The target is a DNA-binding protein from Gammaproteobacteria, with the sequence: MPNTSITEQARQQARENLVKRGQSAKDFAEQHNLNPSTVYAVLSGQSRCRRGEAHRAAVLLGIKDGVIEQ

The starting design is a 77-residue minibinder: GPPDFEEDPRLAYEFIQAVGRGASLDTLKRIYDRSRDRSMLEYLENMIPLLRLEDPSFDAERARAKIEALKAIVAAQ

Co-folded model of the target and the binder:
């Protein structure tokens, strides 16, 4: 299944992957120059991740497929 | 209208930080009431393991109990 949509299962997988790496949402945000509030909103399900920083965060977290700027 | 995170991403952050510092149920409800995405509460319990990584003193059991209590209050409305 292509990961082009946002599902709760994909969010749960991303949260579990961070826990497995010992990496908090704050650490992830710092690593990728993301606003921590954006990462929390994406992981919590508040965001639809349609564009901008939320889209970039979702792609980097592995929640959806997409293109991010270099 | 339909929920859209882009308008208020700071509410999720504010809520999660408040949970992490052990804020009162009333404080958490006040933050939740400002949210435009009612489904957000359903996912917050799953954020608890990540909060433990940020602060070793974080009381996950108490946080989970507060989230469940808030869910019950919201459901009664």
């Amino acid at each position: 299944m292509p990961n082009t949509s946002i599902t709760e299962q994909a969010r749960q997988q991303a949260r579990e992957n961070l826990v497995k790496r010992g990496q908090s949402a704050k650490d992830f945000a710092e690593q990728h120059n993301l606003n921590p509030s954006t990462v929390y909103a994406v992981l919590s399900g508040q965001s639809r991740c349609r564009r901008g920083e939320a889209h970039r965060a979702a792609v980097l977290l592995g929640i959806k497929d997409g293109v991010i700027e270099q | 209208g339909p929920p859209d995170f882009e308008e208020d991403p700071r509410l999720a952050y504010e809520f999660i930080q408040a949970v992490g510092r052990g804020a009162s149920l009333d404080t958490l409800k006040r933050i939740y009431d400002r949210s435009r995405d009612r489904s957000m509460l359903e996912y917050l319990e799953n954020m608890i393991p990540l909060l433990r990584l940020e602060d070793p003193s974080f009381d996950a059991e108490r946080a989970r109990a507060k989230i469940e209590a808030l869910k019950a209050i919201v459901a009664a409305q």

The site centres on target Tyr40, Leu43 and Ser44, against which binder Met47 rests. From the same binder helix, the third, Tyr43 meets target Ser44 and Gly45, while Asn46, Leu50, Leu53 and Glu54 cover a patch running from target Arg15 to Ser24. The binder's first helix adds Ala12, Tyr13 and Ile16 around target Tyr40, and binder Asp8 makes a backbone hydrogen bond with target Gln46. All structures and changes in binding described here are computed predictions rather than measurements.

## Round 1: position 16

The substitution p.Ile16Tyr is predicted to be severely damaging. In the starting design, binder Ile16 lies against target Tyr40. The variant cannot be placed on the target with confidence, so there are no new contacts to explain the result. The starting design remains the incumbent, the best design so far.

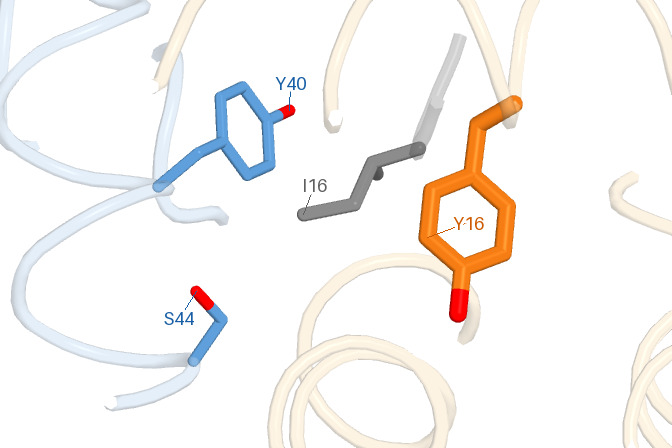
The substitution p.Ile16Tyr is overlaid on the earlier pose, with the old side chain gray, the new one orange, and target Tyr40 and Ser44 blue. These views use one predicted model apiece and draw its polar contacts as dashes; the discussion ignores those that don't recur across predictions.

## Round 2: positions 16 and 52

The pair p.Ile16Tyr/p.Arg52Pro is predicted to be advantageous and becomes the incumbent. Binder Tyr16 retains the packing against target Tyr40 and adds a hydrogen bond to Ser44, which an isoleucine side chain cannot make. Only Pro52 distinguishes this variant from the previous one, yet neither arginine nor proline there holds a steady target contact. Proline may act indirectly, by reshaping the third helix.

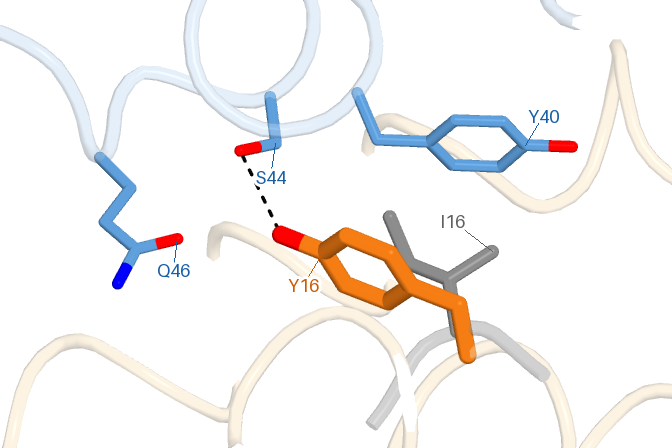
The substitution p.Ile16Tyr is shown with target Tyr40, Ser44 and Gln46.

## Round 3: position 43

With p.Tyr43Asn, the design is expected to be a weaker binder than the incumbent. Binder Tyr43 spans target Ser44, Gly45 and Gln46, whereas asparagine misses Gly45, suggesting that the smaller side chain covers this turn less well. Binder Glu54 also loses its hydrogen bond to the backbone of target Lys26.

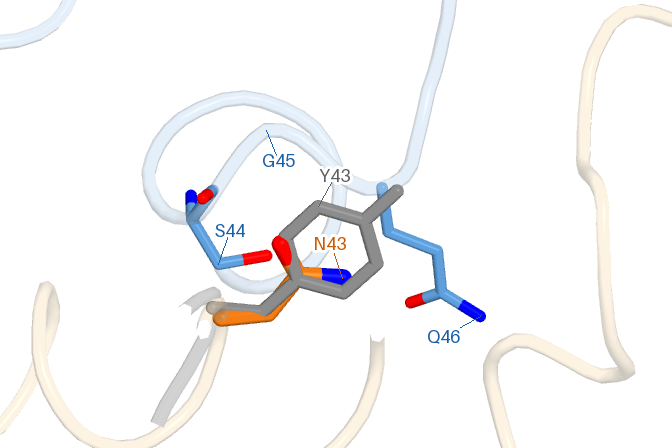
Target Ser44, Gly45 and Gln46 are drawn around p.Tyr43Asn.

## Round 4: position 53

The change p.Leu53Thr is predicted to be strongly deleterious. Binder Leu53 sits against Gly22 and Ser24 in a target loop, and the variant yields no reliable pose. Threonine is shorter, more polar and less suited to a helix, any of which could contribute.

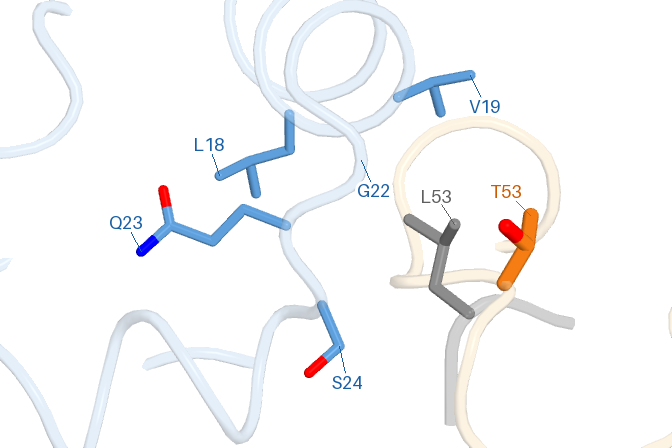
The p.Leu53Thr variant is laid onto the earlier pose near target Val19, Gly22 and Ser24.

## Round 5: position 53

A much weaker binder is expected from p.Leu53Glu. Again, no dependable pose emerges. Glutamate has ample length and suits a helix, so the likelier difficulty is a charge where leucine offers a nonpolar surface to target Gly22 and Ser24.

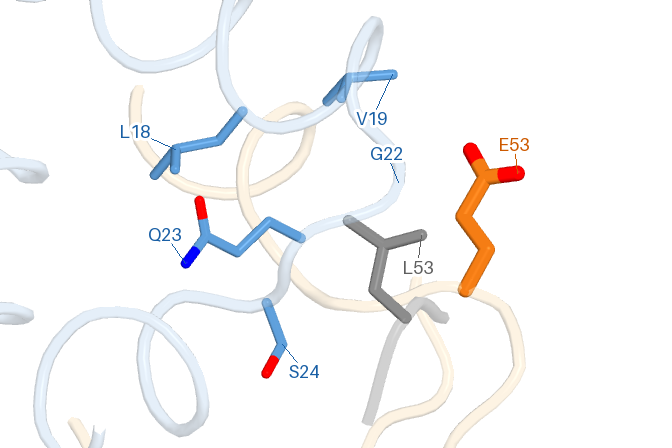
An overlay on the earlier pose shows p.Leu53Glu beside target Val19, Gly22 and Ser24.

## Round 6: positions 43 and 54

Together, p.Tyr43Phe/p.Glu54Asp are predicted to be highly damaging. Binder Phe43 preserves the packing of tyrosine. Binder Asp54 hydrogen-bonds to target Ser24 and Tyr40, but lacks glutamate's packing against Ser24 and Lys26 and its bond to the Lys26 backbone. The contacts point towards the shortened acid, although the two effects cannot be separated.

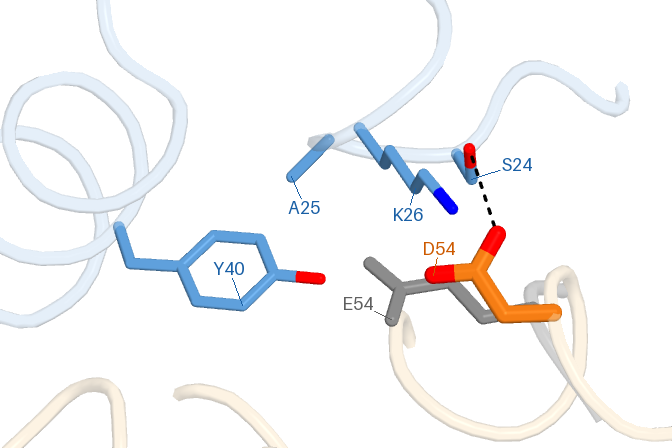
The substitution p.Glu54Asp appears with target Ser24, Ala25, Lys26 and Tyr40.

## Round 7: position 43

The substitution p.Tyr43Glu is predicted to be markedly deleterious. Of the ring's contacts, glutamate keeps only target Ser44, and it brings a negative charge close to target Glu8. Nearby, binder Asn46 loses its hydrogen bonds with target Arg15 and Ser44. Repulsion and reduced coverage plausibly outweigh the packing gained by binder Ala12 and Tyr16.

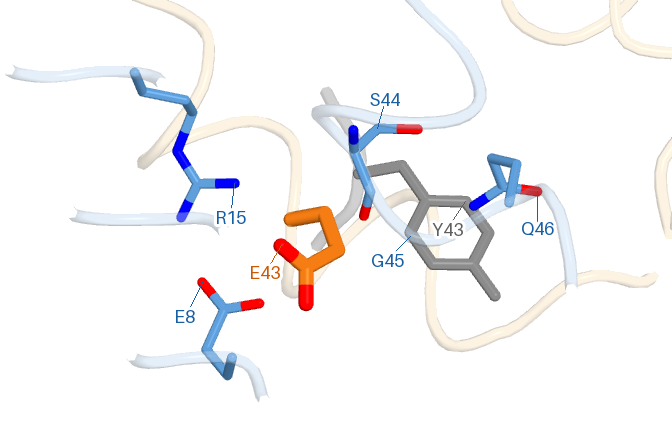
Target Glu8, Arg15, Ser44, Gly45 and Gln46 are shown around p.Tyr43Glu.

## Round 8: position 6

The change p.Glu6Met is predicted to be neutral and is not retained. Binder Glu6, in the N-terminal loop, has no steady partner in the incumbent, and methionine only grazes target Gln46. Binder Tyr13 loses contact with target Ser37, and binder Tyr16 its bond to target Ser44, at no evident cost.

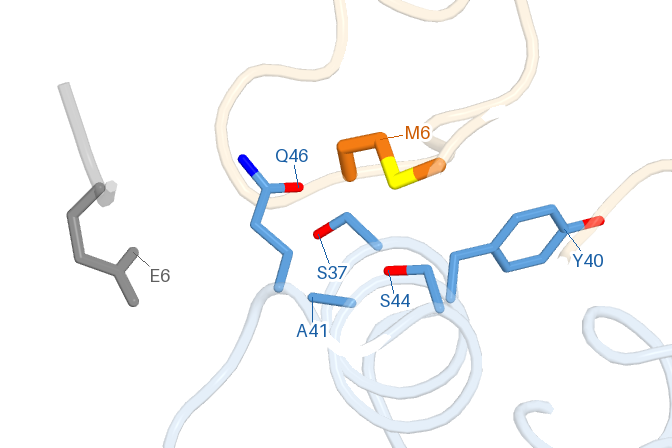
With the old binder laid onto the new pose, p.Glu6Met appears alongside target Ser37, Ser44 and Gln46.

## Round 9: position 51

A much stronger binder is expected from p.Leu51His, which joins the incumbent. Binder Leu51, in the third helix, only brushes target Tyr40, and histidine has no persistent target contact. Elsewhere, binder Pro2, Ala12 and Leu53 gain packing against target Arg51, Tyr40 and Val19, respectively. Binder Leu50 leaves target Val19, and the hydrogen bonds from binder Tyr16 to target Ser44 and from binder Glu54 to target Lys26 disappear. The binder may settle differently on the site, but these exchanges do not explain so large a gain.

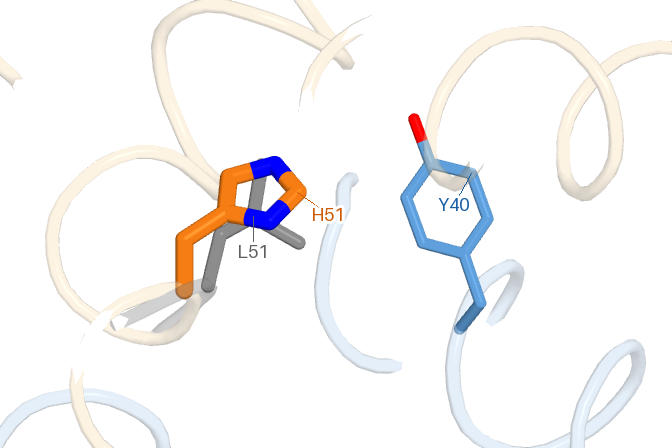
The substitution p.Leu51His is shown with target Tyr40.

## Round 10: position 53

The substitution p.Leu53Arg is predicted to be very damaging. Binder Leu53 now nestles against target Val19, Gly22, Gln23 and Ser24, whereas arginine makes only glancing contact with Gly22. Binder Pro2 and Glu54 also lose their packing. A long, charged side chain appears to be a poor replacement for leucine on this patch.

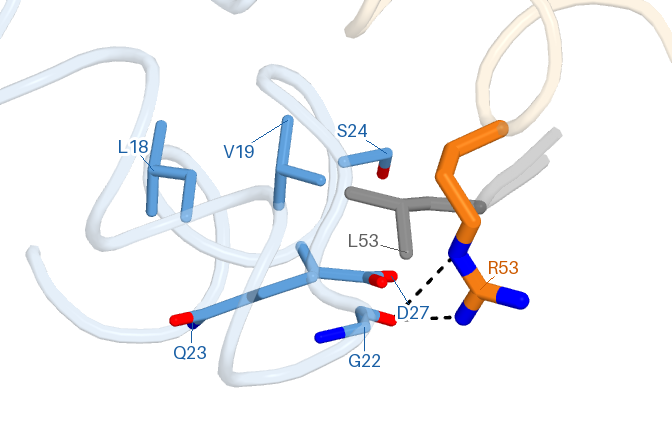
Target Val19, Gly22, Gln23 and Ser24 are among the residues drawn around p.Leu53Arg.

## Round 11: positions 7 and 50

The variant p.Glu7Gly/p.Leu50Tyr is expected to be a far weaker binder. In the incumbent, binder Glu7 makes a backbone hydrogen bond with target Gln46, and binder Leu50 lies against target Arg15 and Leu18. The variant's placement is uncertain. Glycine may loosen the loop, or tyrosine may crowd the leucine's site, but neither is tested alone.

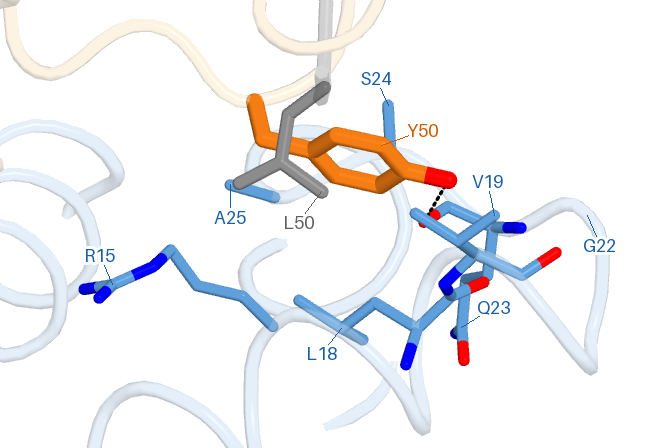
The substitution p.Leu50Tyr appears with target residues including Arg15, Leu18 and Val19.

## Round 12: positions 46 and 53

In combination, p.Asn46Met/p.Leu53Val are predicted to be severely deleterious. No trustworthy pose is obtained. Binder Asn46 engages target Arg15 and hydrogen-bonds to the backbone of Ser44, a bond that a methionine side chain is unlikely to replace. Valine remains nonpolar but may be too short to span target Val19 and the adjoining loop. Either change, or both, could be responsible.

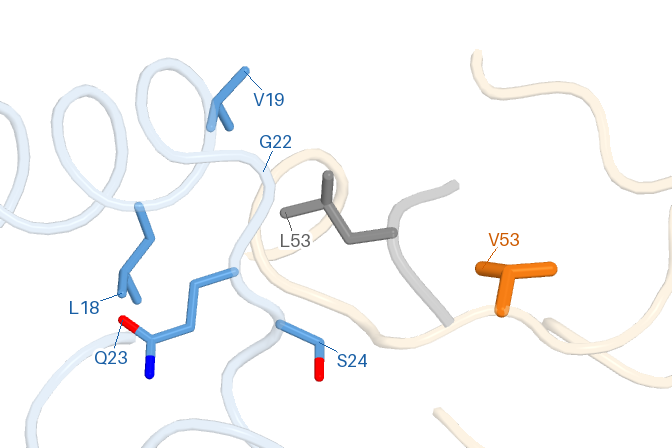
The substitution p.Leu53Val is overlaid on the earlier pose near target Val19, Gly22, Gln23 and Ser24.

## Round 13: position 5

The change p.Phe5Asp is predicted to be beneficial and is carried forward. Binder Phe5 has no stable target partner, whereas aspartate forms a salt bridge with target Arg51, which no longer contacts binder Pro2. Pairing opposite charges probably secures the N-terminal loop better than the earlier packing does.

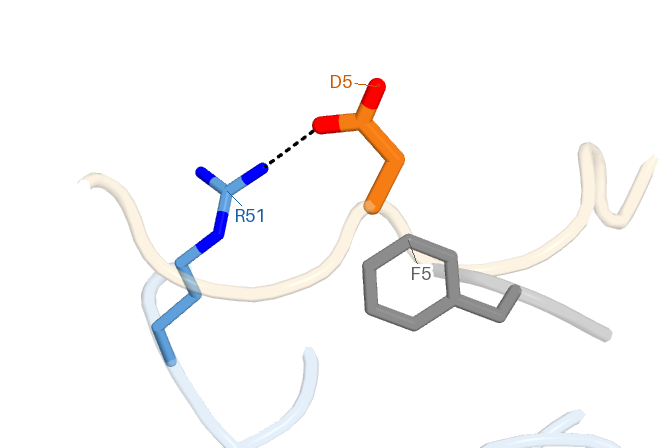
With the old binder laid onto the new pose, p.Phe5Asp is shown beside target Arg51.

## Round 14: positions 8 and 10

A weaker binder is expected from p.Asp8Asn/p.Arg10Leu. The backbone hydrogen bond between binder Asp8 and target Gln46 gives way to a marginal contact, while binder residue 10 merely skims target Ser37 in either form. The lost bond is a plausible cause, though the pairing leaves this unresolved.

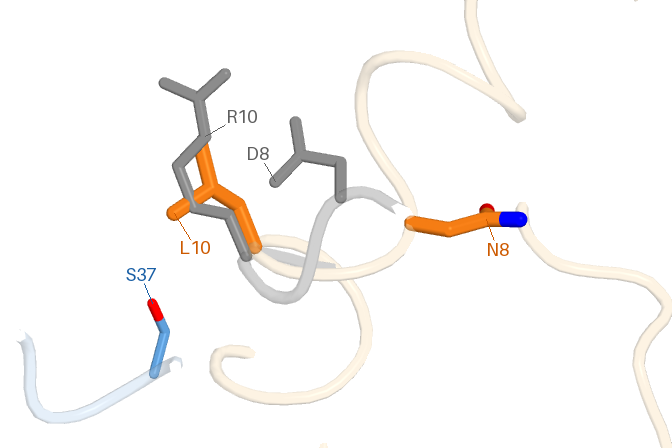
The pair p.Asp8Asn/p.Arg10Leu is drawn with target Ser37, the old binder overlaid on the new pose.

## Round 15: position 3

The substitution p.Pro3Trp is predicted to be tolerated, without gain, and the incumbent stands. Neither residue at this binder loop position holds a contact with the target, which probably explains why so much added bulk matters so little.

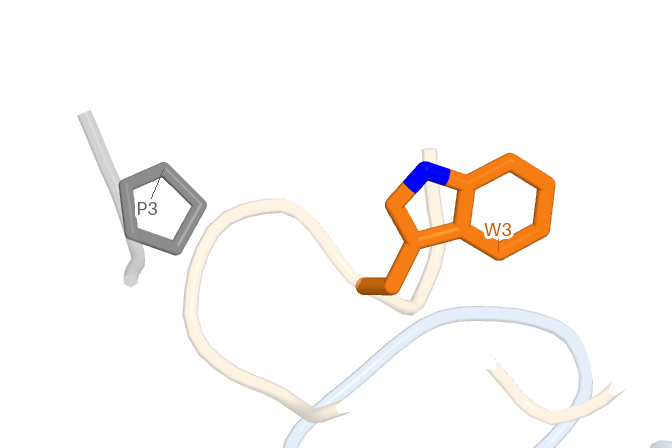
The substitution p.Pro3Trp is shown with the old binder on the new pose and no target residue near enough to draw.

## Round 16: positions 12 and 43

The pair p.Ala12Phe/p.Tyr43Asn is predicted to be neutral and is not adopted. Binder Phe12 extends alanine's contact with target Tyr40 to Ser44 and Gln46. Binder Asn43 touches target Ser44 and Gly45 and trades packing against Gln46 for a hydrogen bond. Target Gln46 also gains binder Asp37 and Met40 as partners but loses its bond with binder Asp8, while binder Glu54 bonds to target Tyr40. Since Asn43 alone is predicted to be deleterious in round 3, Phe12 may compensate, although the incumbent has changed in between.

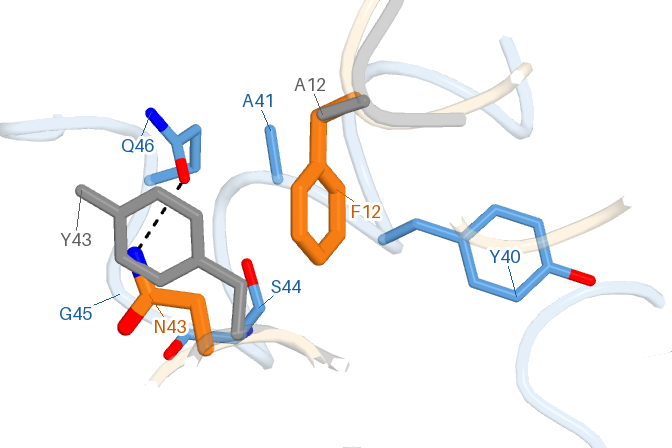
Target Tyr40, Ala41, Ser44, Gly45 and Gln46 are drawn with p.Ala12Phe/p.Tyr43Asn.

## Round 17: positions 6 and 13

With p.Glu6Asp/p.Tyr13Phe, predicted binding is essentially unchanged, so the incumbent is kept. Binder Glu6 now hydrogen-bonds to target Ser47, whereas aspartate only brushes Arg51. Binder Phe13 reproduces tyrosine's packing against target Pro36, Ser37 and Tyr40, suggesting that the hydroxyl is dispensable.

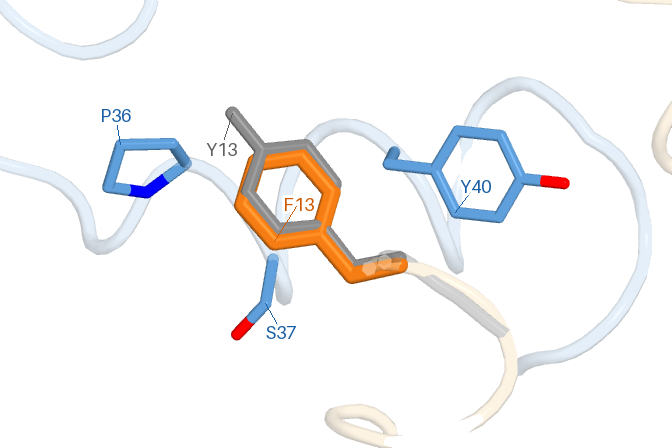
The substitution p.Tyr13Phe appears with target Pro36, Ser37 and Tyr40.

## The final design and the target's preferences

The best design overall carries p.Phe5Asp/p.Ile16Tyr/p.Leu51His/p.Arg52Pro and is expected to be a much stronger binder than the start. Its sequence is: GPPDDEEDPRLAYEFYQAVGRGASLDTLKRIYDRSRDRSMLEYLENMIPLHPLEDPSFDAERARAKIEALKAIVAAQ

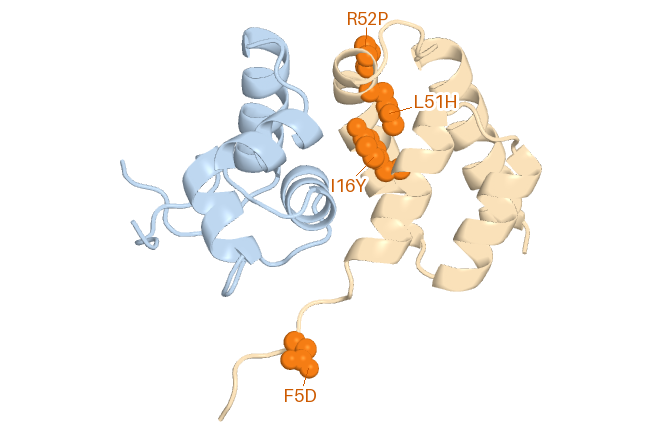
The whole complex shows the target in pale blue and the binder in pale orange, with side chains that differ from the start as orange spheres.

In this confidently modelled interface, the binder's third helix carries much of the contact. The predictions favor leucine at position 53, against target Val19 and the loop from Gly22 to Ser24. Threonine, glutamate and arginine are each strongly disfavored there, as is valine when paired with Met46. Binder position 43 is well served by a tyrosine ring across target Ser44 to Gln46, and an acid so near target Glu8 is best avoided. Polar Asn46, nonpolar Leu50 and the long acidic Glu54 are worth keeping in the binder, though the evidence comes only from paired substitutions. Binder Met47 supplies central nonpolar packing but is never varied.

In the first helix, the favored design sets aromatic rings at positions 13 and 16 against target Tyr40, with Tyr16 supported only in the presence of Pro52. In the preceding loop, the predictions favor aspartate at position 5 opposite target Arg51 and, more tentatively, preserving the backbone bond from Asp8 to target Gln46. Binder positions 3 and 6 tolerate the changes tried. Finally, the predictions favor binder His51 and, alongside Tyr16, Pro52. Neither contacts the target steadily, so their likely role is to shape how the third helix presents the side chains that do.